# Nanobody designs against the metal binding domain of Ada

The target was the metal binding domain of bacterial Ada: MENKSNSKLIWKLVGLNGKIYLSEIPGTIGGNKLTRIYGMLDCQVAVRAIERGGYVNNRIFFLDEKTAIAAGYRPCAACMPEQYAIWKQKS

The starting nanobody, numbered sequentially along its chain, was: QVQLVETGGGLVQPGGSLRLSCTASGFTVRYFIMTWYRQAPGKQRELVAVIDSGSGSTNYTDSVRGRFTISRDNTKNMVYLQMNSLKPEDTAVYYCNVYGFSSWGQGTQVTVSS

Predicted structure:
């Protein structure tokens, strides 16, 4: 049995520098470290990719959209079309 | 279509044990971060336990650590919550979900009373 002194929920998130850190606050944005696309946690495209098994090893989580953008990820065109349109115009 | 069905709740005395089950359909539990939440009357739904995708590493809130154990059976596509040393404050409807999904099952009622 583990010592109860550190029993808060801990989440593995990706930070501004692209590296994993441990957080007491859960992430709200999912990402694919291979394609560098971020999106909603329940995005249909992402869920289908995960179910096929190829995406699971590349699945990461960000605290928020600002963090994902700073880490160099672009929004998913399917689940975040408005954000994608803005991104596309800047690129 | 994603479905999650929680079972195993019931009435139990303080200090007792229950095992909750979550039957998942429409997706493979091993590939997703699976969670248990609970909601007591008049309170917000709170996350209590997590099992990570792939590795199966687990984590818990302070109030349940050492008493509750989340686990999964990948061959049956099920997730479990073993609840030991139950207390009246554990009384709630318990929900299983995929981390970050907005749709919820019916939940299963756990009542701890003398």
């Amino acid at each position: 049995m583990e010592n109860k002194s550190n029993s808060k929920l801990i989440w593995k998130l990706v930070g501004l520098n692209g590296k994993i850190y441990l957080s007491e606050i859960p992430g709200t944005i999912g990402g694919n470290k291979l394609t560098r696309i971020y999106g909603m946690l329940d995005c249909q495209v992402a869920v289908r990719a995960i179910e096929r098994g190829g995406y699971v090893n590349n699945r990461i989580f960000f605290l928020d959209e600002k963090t994902a953008i700073a880490a160099g990820y672009r929004p998913c065109a399917a689940c975040m079309p408005e954000q994608y349109a803005i991104w596309k115009q800047k690129s | 279509q994603v479905q999650l069905v929680e079972t195993g709740g019931g009435l139990v005395q303080p200090g007792g044990s229950l095992r909750l089950s979550c039957t998942a359909s429409g997706f493979t539990v091993r590939y997703f971060i699976m969670t248990w939440y609970r909601q007591a009357p008049g309170k917000q739904r709170e996350l209590v336990a997590v099992i990570d995708s792939g590795s199966g590493s687990t984590n818990y809130t302070d109030s349940v650590r050492g008493r509750f154990t989340i686990s999964r059976d990948n061959t049956k596509n099920m997730v479990y919550l073993q609840m030991n040393s139950l207390k009246p404050e554990d009384t709630a409807v318990y929900y299983c979900n995929v981390y970050g999904f907005s749709s919820w099952g019916q939940g299963t009622q756990v009542t701890v009373s003398s």

All structures and changes in binding described here were computed, and none was checked by experiment.

## Design 1: Phe32Tyr and Val50Asn

Together, Phe32Tyr and Val50Asn were predicted to help binding. In CDR1, Phe32 had rested against the target's helical Val47 and Ile50. Tyrosine kept Ile50, traded Val47 for Glu51 and hydrogen-bonded to that glutamate, a natural partner for its hydroxyl. In CDR2, Val50 had packed against the target's Leu9 and Trp11, whereas asparagine only grazed them and Ile10. The new hydrogen bond may explain the gain, although neither swap was tested alone. This design became the incumbent, the best so far and the basis for further swaps.

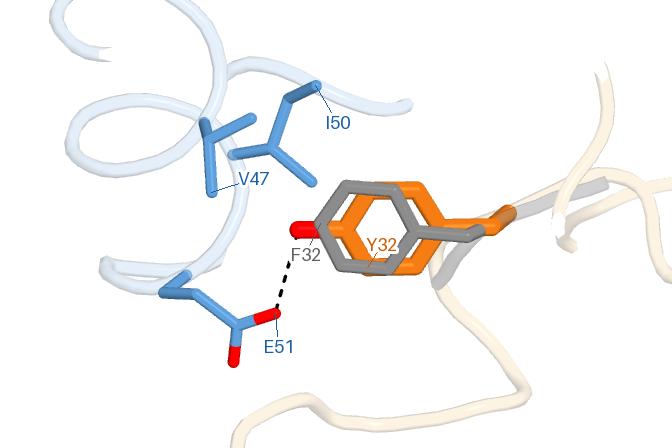
Phe32Tyr beside target Val47, Ile50 and Glu51, with the old side chain gray, the new one orange and target residues blue. Throughout, dashed lines are the polar contacts of just the one model drawn; the description keeps to bonds found in a majority of the models.

## Design 2: Tyr31Gly and Asn50Val

For the variant with Tyr31Gly and Asn50Val, expected binding was far weaker than the incumbent's, and no reliable complex emerged. Tyr31 in CDR1 had covered the target's Ile50, Glu51, Gly53 and Val56, a surface that glycine has no side chain to reach. Because valine at binder position 50 had been tolerated in the starting design, the missing ring was the likelier cause. Both swaps were dropped.

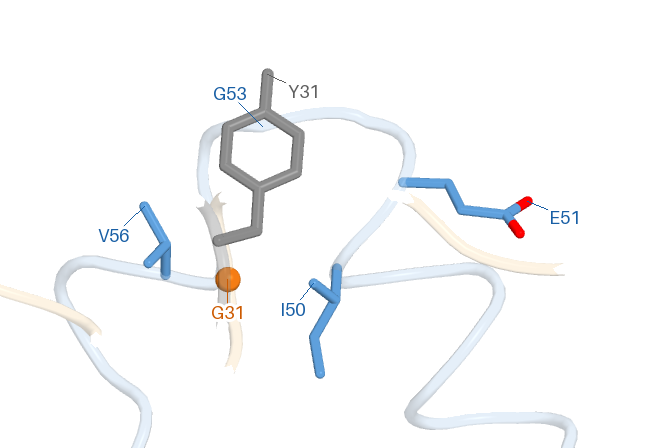
Tyr31Gly beside target Ile50, Glu51, Gly53 and Val56.

## Design 3: Ser57Arg, Tyr99Lys and Phe101Arg

The predicted outcome of Ser57Arg, Tyr99Lys and Phe101Arg was a large loss of target engagement, with no dependable pose. Ser57 in CDR2 had made no lasting contact. In CDR3, however, Tyr99 had nestled among the target's Trp11, Pro26, Gly27, Leu41 and Phe61, hydrogen-bonding to the Gly27 backbone, while Phe101 lay against target Asp42 and Val47. Putting positive charges on these largely nonpolar surfaces was probably costly, even with Asp42 nearby. The incumbent stood.

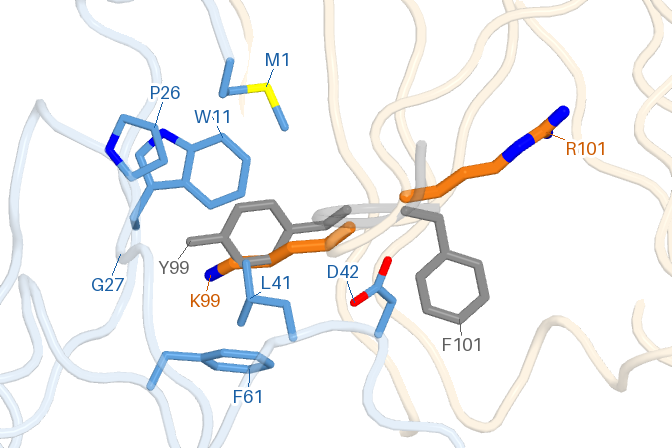
Tyr99Lys and Phe101Arg laid onto the incumbent's pose, near target Trp11, Pro26, Leu41, Asp42 and Phe61.

## Design 4: Tyr31Ala, Asp52Ser and Tyr99Phe

Tyr31Ala, Asp52Ser and Tyr99Phe seemed in the model to hurt binding badly, leaving the nanobody without a convincing placement. Alanine removed the CDR1 ring, serine removed the charge behind a CDR2 salt bridge to the target's Lys12, and phenylalanine lacked the hydroxyl of Tyr99. With three features changed at once, the blame could not be apportioned. None was kept.

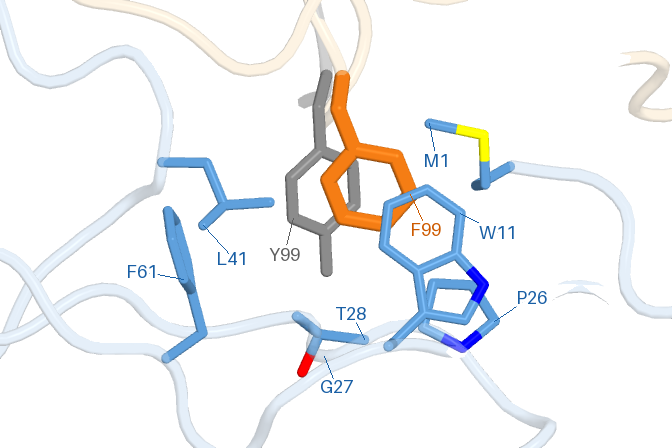
Tyr99Phe laid onto the incumbent's pose, near target Trp11, Pro26, Gly27, Leu41 and Phe61.

## Design 5: Asp52Asn and Tyr99Trp

With Asp52Asn and Tyr99Trp, binding was expected to fall far below the incumbent's, and the pose was uncertain. Asparagine resembles aspartate in shape but cannot form a salt bridge with target Lys12. Tryptophan may also have been too bulky for the space between the target's Trp11, Pro26 and Leu41. Either change could have been responsible, and both were discarded.

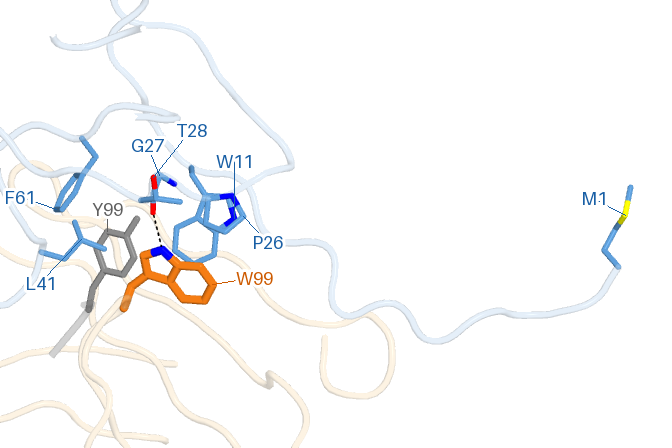
Tyr99Trp near target Trp11, Pro26, Gly27, Leu41 and Phe61.

## Design 6: Tyr31Lys, Tyr99His and Phe101Trp

The computed result of Tyr31Lys, Tyr99His and Phe101Trp was a steep loss of engagement, with no trustworthy complex. Three of the binder's packing rings changed together: one became a flexible cation, one a smaller polar ring and one a larger double ring. Any of these might have fitted its mostly nonpolar patch poorly. The incumbent was unchanged.

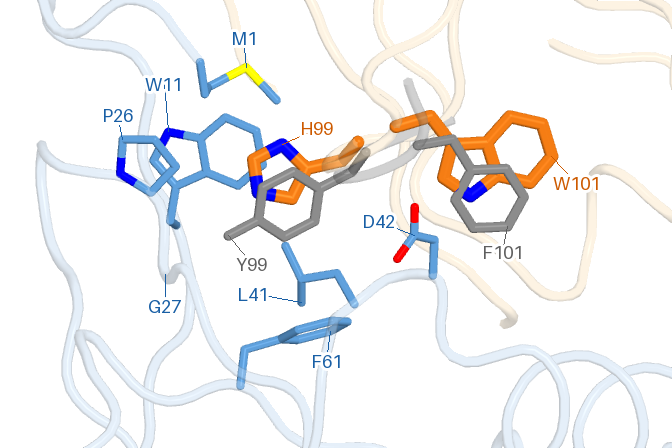
Tyr99His and Phe101Trp laid onto the incumbent's pose, near target Trp11, Pro26, Leu41, Asp42 and Phe61.

## Design 7: Thr35Val, Asp52Glu and Tyr99Leu

Thr35Val, Asp52Glu and Tyr99Leu were predicted to help binding. Thr35 in CDR1 had only brushed the target's Trp11, but valine, with a methyl in place of the hydroxyl, packed against that ring. The longer Glu52 preserved the salt bridge to target Lys12. Leu99 kept target Trp11 and Pro26 while giving up tyrosine's other contacts, including the hydrogen bond to Gly27. The binder's Asn50 also gained a hydrogen bond to the backbone of target Ile10.

Position 99 therefore needed neither a ring nor that Gly27 bond in this setting. A better fit around target Trp11 may have compensated, but the credit belonged to the three swaps jointly. This design became the incumbent.

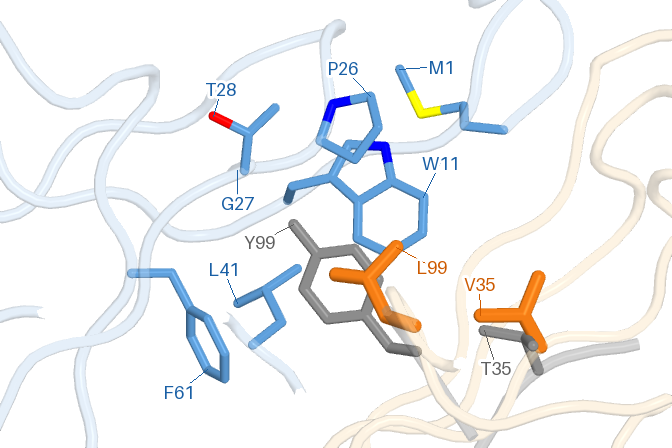
Tyr99Leu and Thr35Val near target Trp11, Pro26, Gly27, Leu41 and Phe61.

## Design 8: Tyr31Thr

For the Tyr31Thr variant, modelled binding was much weaker than the incumbent's, with no settled pose. As a lone swap, it showed directly that this CDR1 position mattered. A short, branched threonine probably could not span the target surface from Ile50 to Val56 as the ring had, an explanation that also fitted the earlier glycine and alanine variants. Tyr31 stayed.

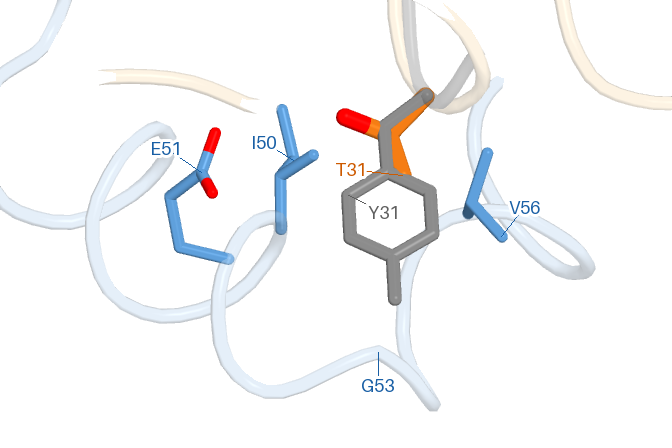
Tyr31Thr laid onto the incumbent's pose, beside target Ile50, Glu51, Gly53 and Val56.

## Design 9: Thr28Ile and Asn50Arg

The predicted effect of Thr28Ile and Asn50Arg on engagement was a large loss, and no credible complex formed. Thr28 in CDR1 had hydrogen-bonded to target Glu51 through both backbone and side chain, and isoleucine cannot make the side-chain bond. Asn50 had fitted against target Trp11 while bonding to the Ile10 backbone. A long arginine there may have been crowded, or repelled by target Lys12. Neither swap was retained.

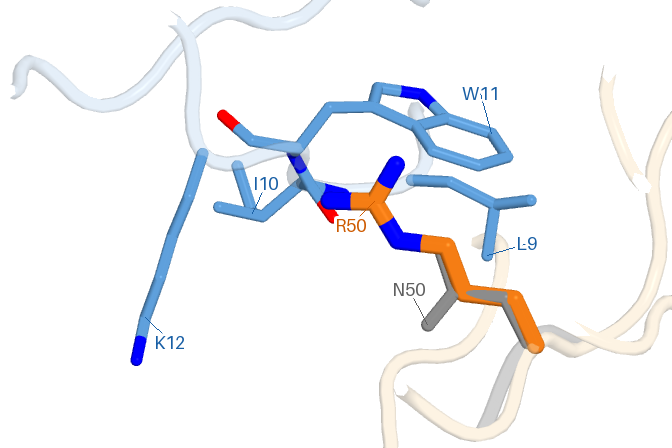
Asn50Arg laid onto the incumbent's pose, near target Leu9, Ile10, Trp11 and Lys12.

## Design 10: Val35Tyr and Phe101Leu

Val35Tyr and Phe101Leu appeared in the prediction to hurt binding severely, and the pose was unresolved. Tyrosine may have overfilled the space where valine met target Trp11. Leucine kept position 101 hydrophobic but offered no flat ring to lay against target Asp42 and Val47. The two effects could not be separated, and the incumbent remained.

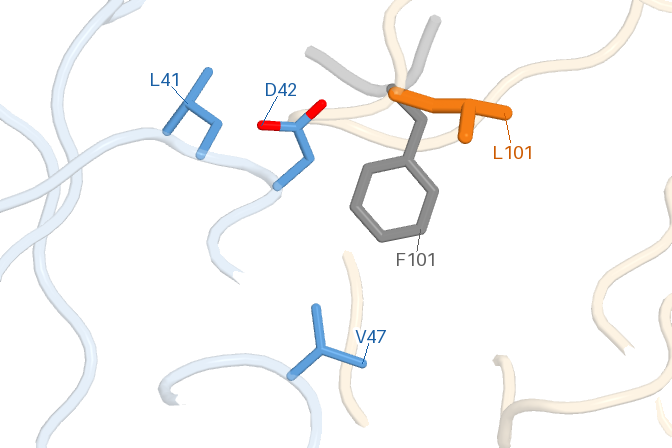
Phe101Leu laid onto the incumbent's pose, near target Leu41, Asp42 and Val47.

## Design 11: Tyr31Phe, Tyr32Asn and Ser102Tyr

For Tyr31Phe, Tyr32Asn and Ser102Tyr, expected binding was far poorer than the incumbent's, without a reliable placement. Phe31 retained a ring, but Asn32 was probably too short to reproduce both tyrosine's packing on target Ile50 and its hydrogen bond to Glu51. In CDR3, Tyr102 added bulk where serine had just skimmed target Asp42. All three swaps were set aside.

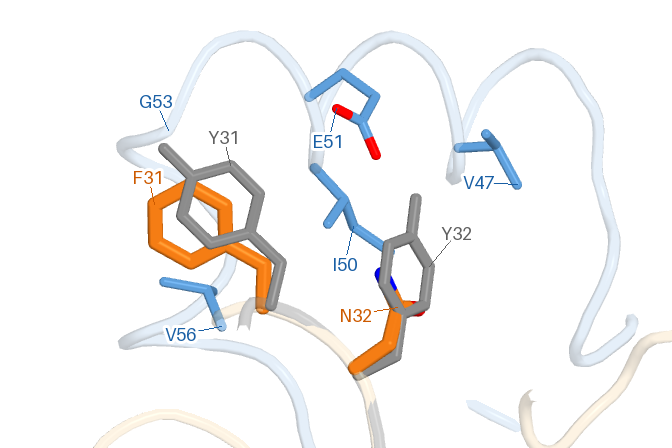
Tyr31Phe and Tyr32Asn laid onto the incumbent's pose, beside target Val47, Ile50, Glu51 and Val56.

## Design 12: Phe27Val, Tyr31Phe and Asn50Gly

The computed outcome of Phe27Val, Tyr31Phe and Asn50Gly was a loss of engagement, although a defined complex survived. Val27 in CDR1 grazed target Glu51, as phenylalanine had. Phe31 still covered target Ile50, Glu51 and Val56, losing only Gly53, which suggested that the ring supplied most of this position's packing.

Gly50 lost the hydrogen bond to target Ile10 and the packing on Trp11. The binder's Val35 also left Trp11, and Glu52 lost its salt bridge to Lys12. Binder Asn59, Phe101 and Ser102 gained contacts with target Leu9, Leu41 and Asp42, respectively, but these apparently did not offset the loosening along the target's strand. The incumbent held.

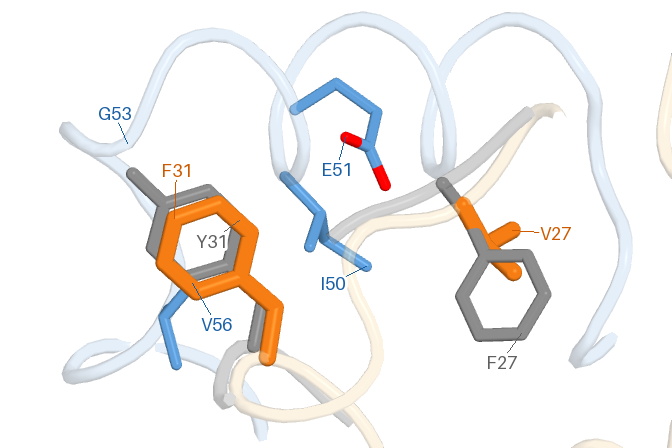
Tyr31Phe and Phe27Val beside target Ile50, Glu51, Gly53 and Val56.

## Design 13: Asn50Arg and Phe101Leu

Asn50Arg with Phe101Leu was predicted to hurt binding greatly, and no dependable pose was found. The pair replaced the compact amide bonded to target Ile10 and the ring resting on target Val47. Each swap had already appeared in a heavy predicted loss with a different partner, which cast suspicion on both without isolating either. They were again dropped.

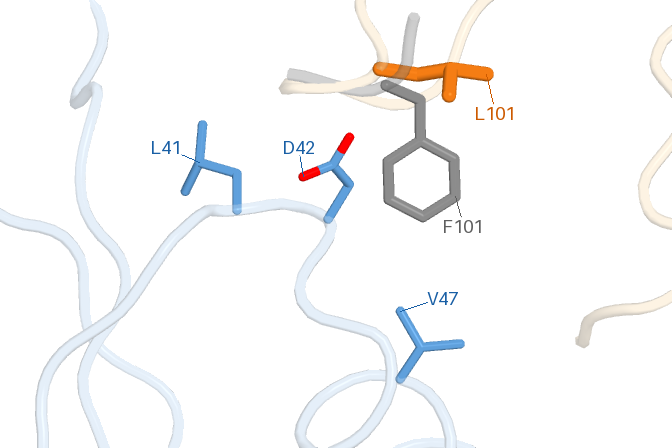
Phe101Leu laid onto the incumbent's pose, near target Leu41, Asp42 and Val47.

## Design 14: Ser53Asp

For the Ser53Asp variant, binding was expected to be stronger than the incumbent's. Ser53 in CDR2 had lightly touched the target's Val56, whereas aspartate made no persistent target contact, and the binder's Tyr31 lost its packing on target Gly53. The contacts did not explain the gain. An influence on loop shape or on attraction to the lysine-rich target was possible but unproven. This design became the incumbent.

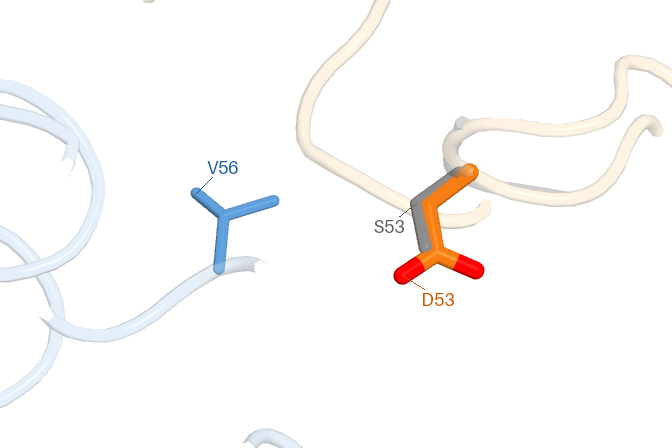
Ser53Asp near target Val56.

## Design 15: Ser55Gly and Gly100Thr

The modelled outcome of Ser55Gly and Gly100Thr was a large loss of engagement, with the complex left uncertain. Ser55 in CDR2 had no regular target partner, though glycine could have loosened its loop. Gly100 in CDR3 had lain just within reach of target Leu41 and Asp42. Threonine might have crowded them or disturbed the backbone between the binder's Leu99 and Phe101. Neither swap was carried forward.

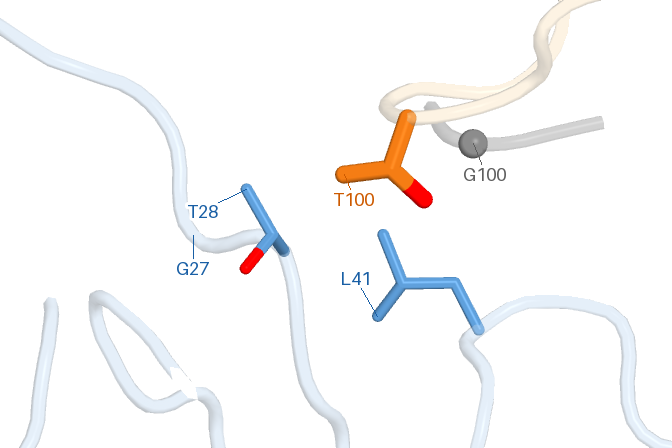
Gly100Thr laid onto the incumbent's pose, near target Gly27, Thr28 and Leu41.

## Design 16: Val35Thr, Ser55Gly and Gly100Thr

Val35Thr, Ser55Gly and Gly100Thr were predicted to hurt binding sharply, again with no convincing pose. Threonine restored a polar hydroxyl where valine had packed on target Trp11. The other two swaps had already abolished a reliable pose without it, so little could be learned about position 35. The incumbent was kept.

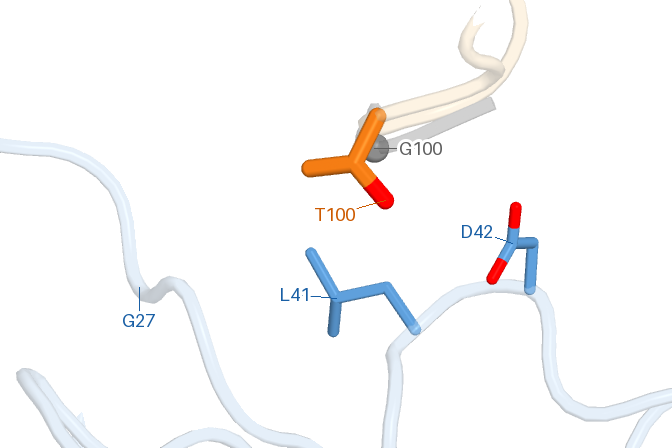
Gly100Thr laid onto the incumbent's pose, near target Gly27, Leu41 and Asp42.

## The resulting nanobody

Design 14 was the best overall, with a confidently modelled interface and much better predicted binding than the start. It carried Phe32Tyr, Thr35Val, Val50Asn, Asp52Glu, Ser53Asp and Tyr99Leu.

Its sequence was: QVQLVETGGGLVQPGGSLRLSCTASGFTVRYYIMVWYRQAPGKQRELVANIEDGSGSTNYTDSVRGRFTISRDNTKNMVYLQMNSLKPEDTAVYYCNVLGFSSWGQGTQVTVSS

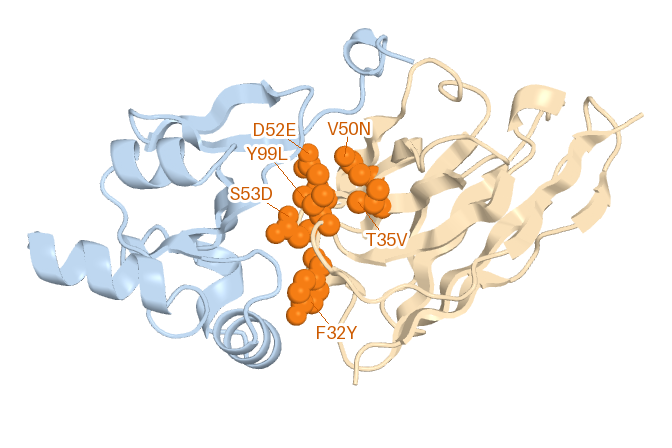
The whole final complex, with the target pale blue, the binder pale orange and side chains that differ from the start as orange spheres.

## What the target wants from a binder

On the target's helical face, the predictions favored a ring at binder position 31, with tyrosine covering Ile50, Glu51 and Val56, and hydrogen-bond donors at binder positions 28 and 32 for Glu51. Around target Trp11, they favored aliphatic side chains: the binder's Ile33, Val35, Leu99 and framework Leu47. Along the same stretch of target, the best design used a compact Asn50 to bond to the Ile10 backbone and an acidic Glu52 to pair with Lys12. In CDR3 it kept Gly100 and laid Phe101 against target Asp42 and Val47. Aspartate was favored at binder position 53, for reasons that remained unclear.

The clearest thing to avoid was a small side chain at binder position 31. The predictions also went against designs that put positive charge at positions 31, 50, 99 or 101, neutralized position 52, placed a bulky residue at 35, or replaced Gly100 or Phe101. Those swaps were always made alongside others, so each warning remained an inference.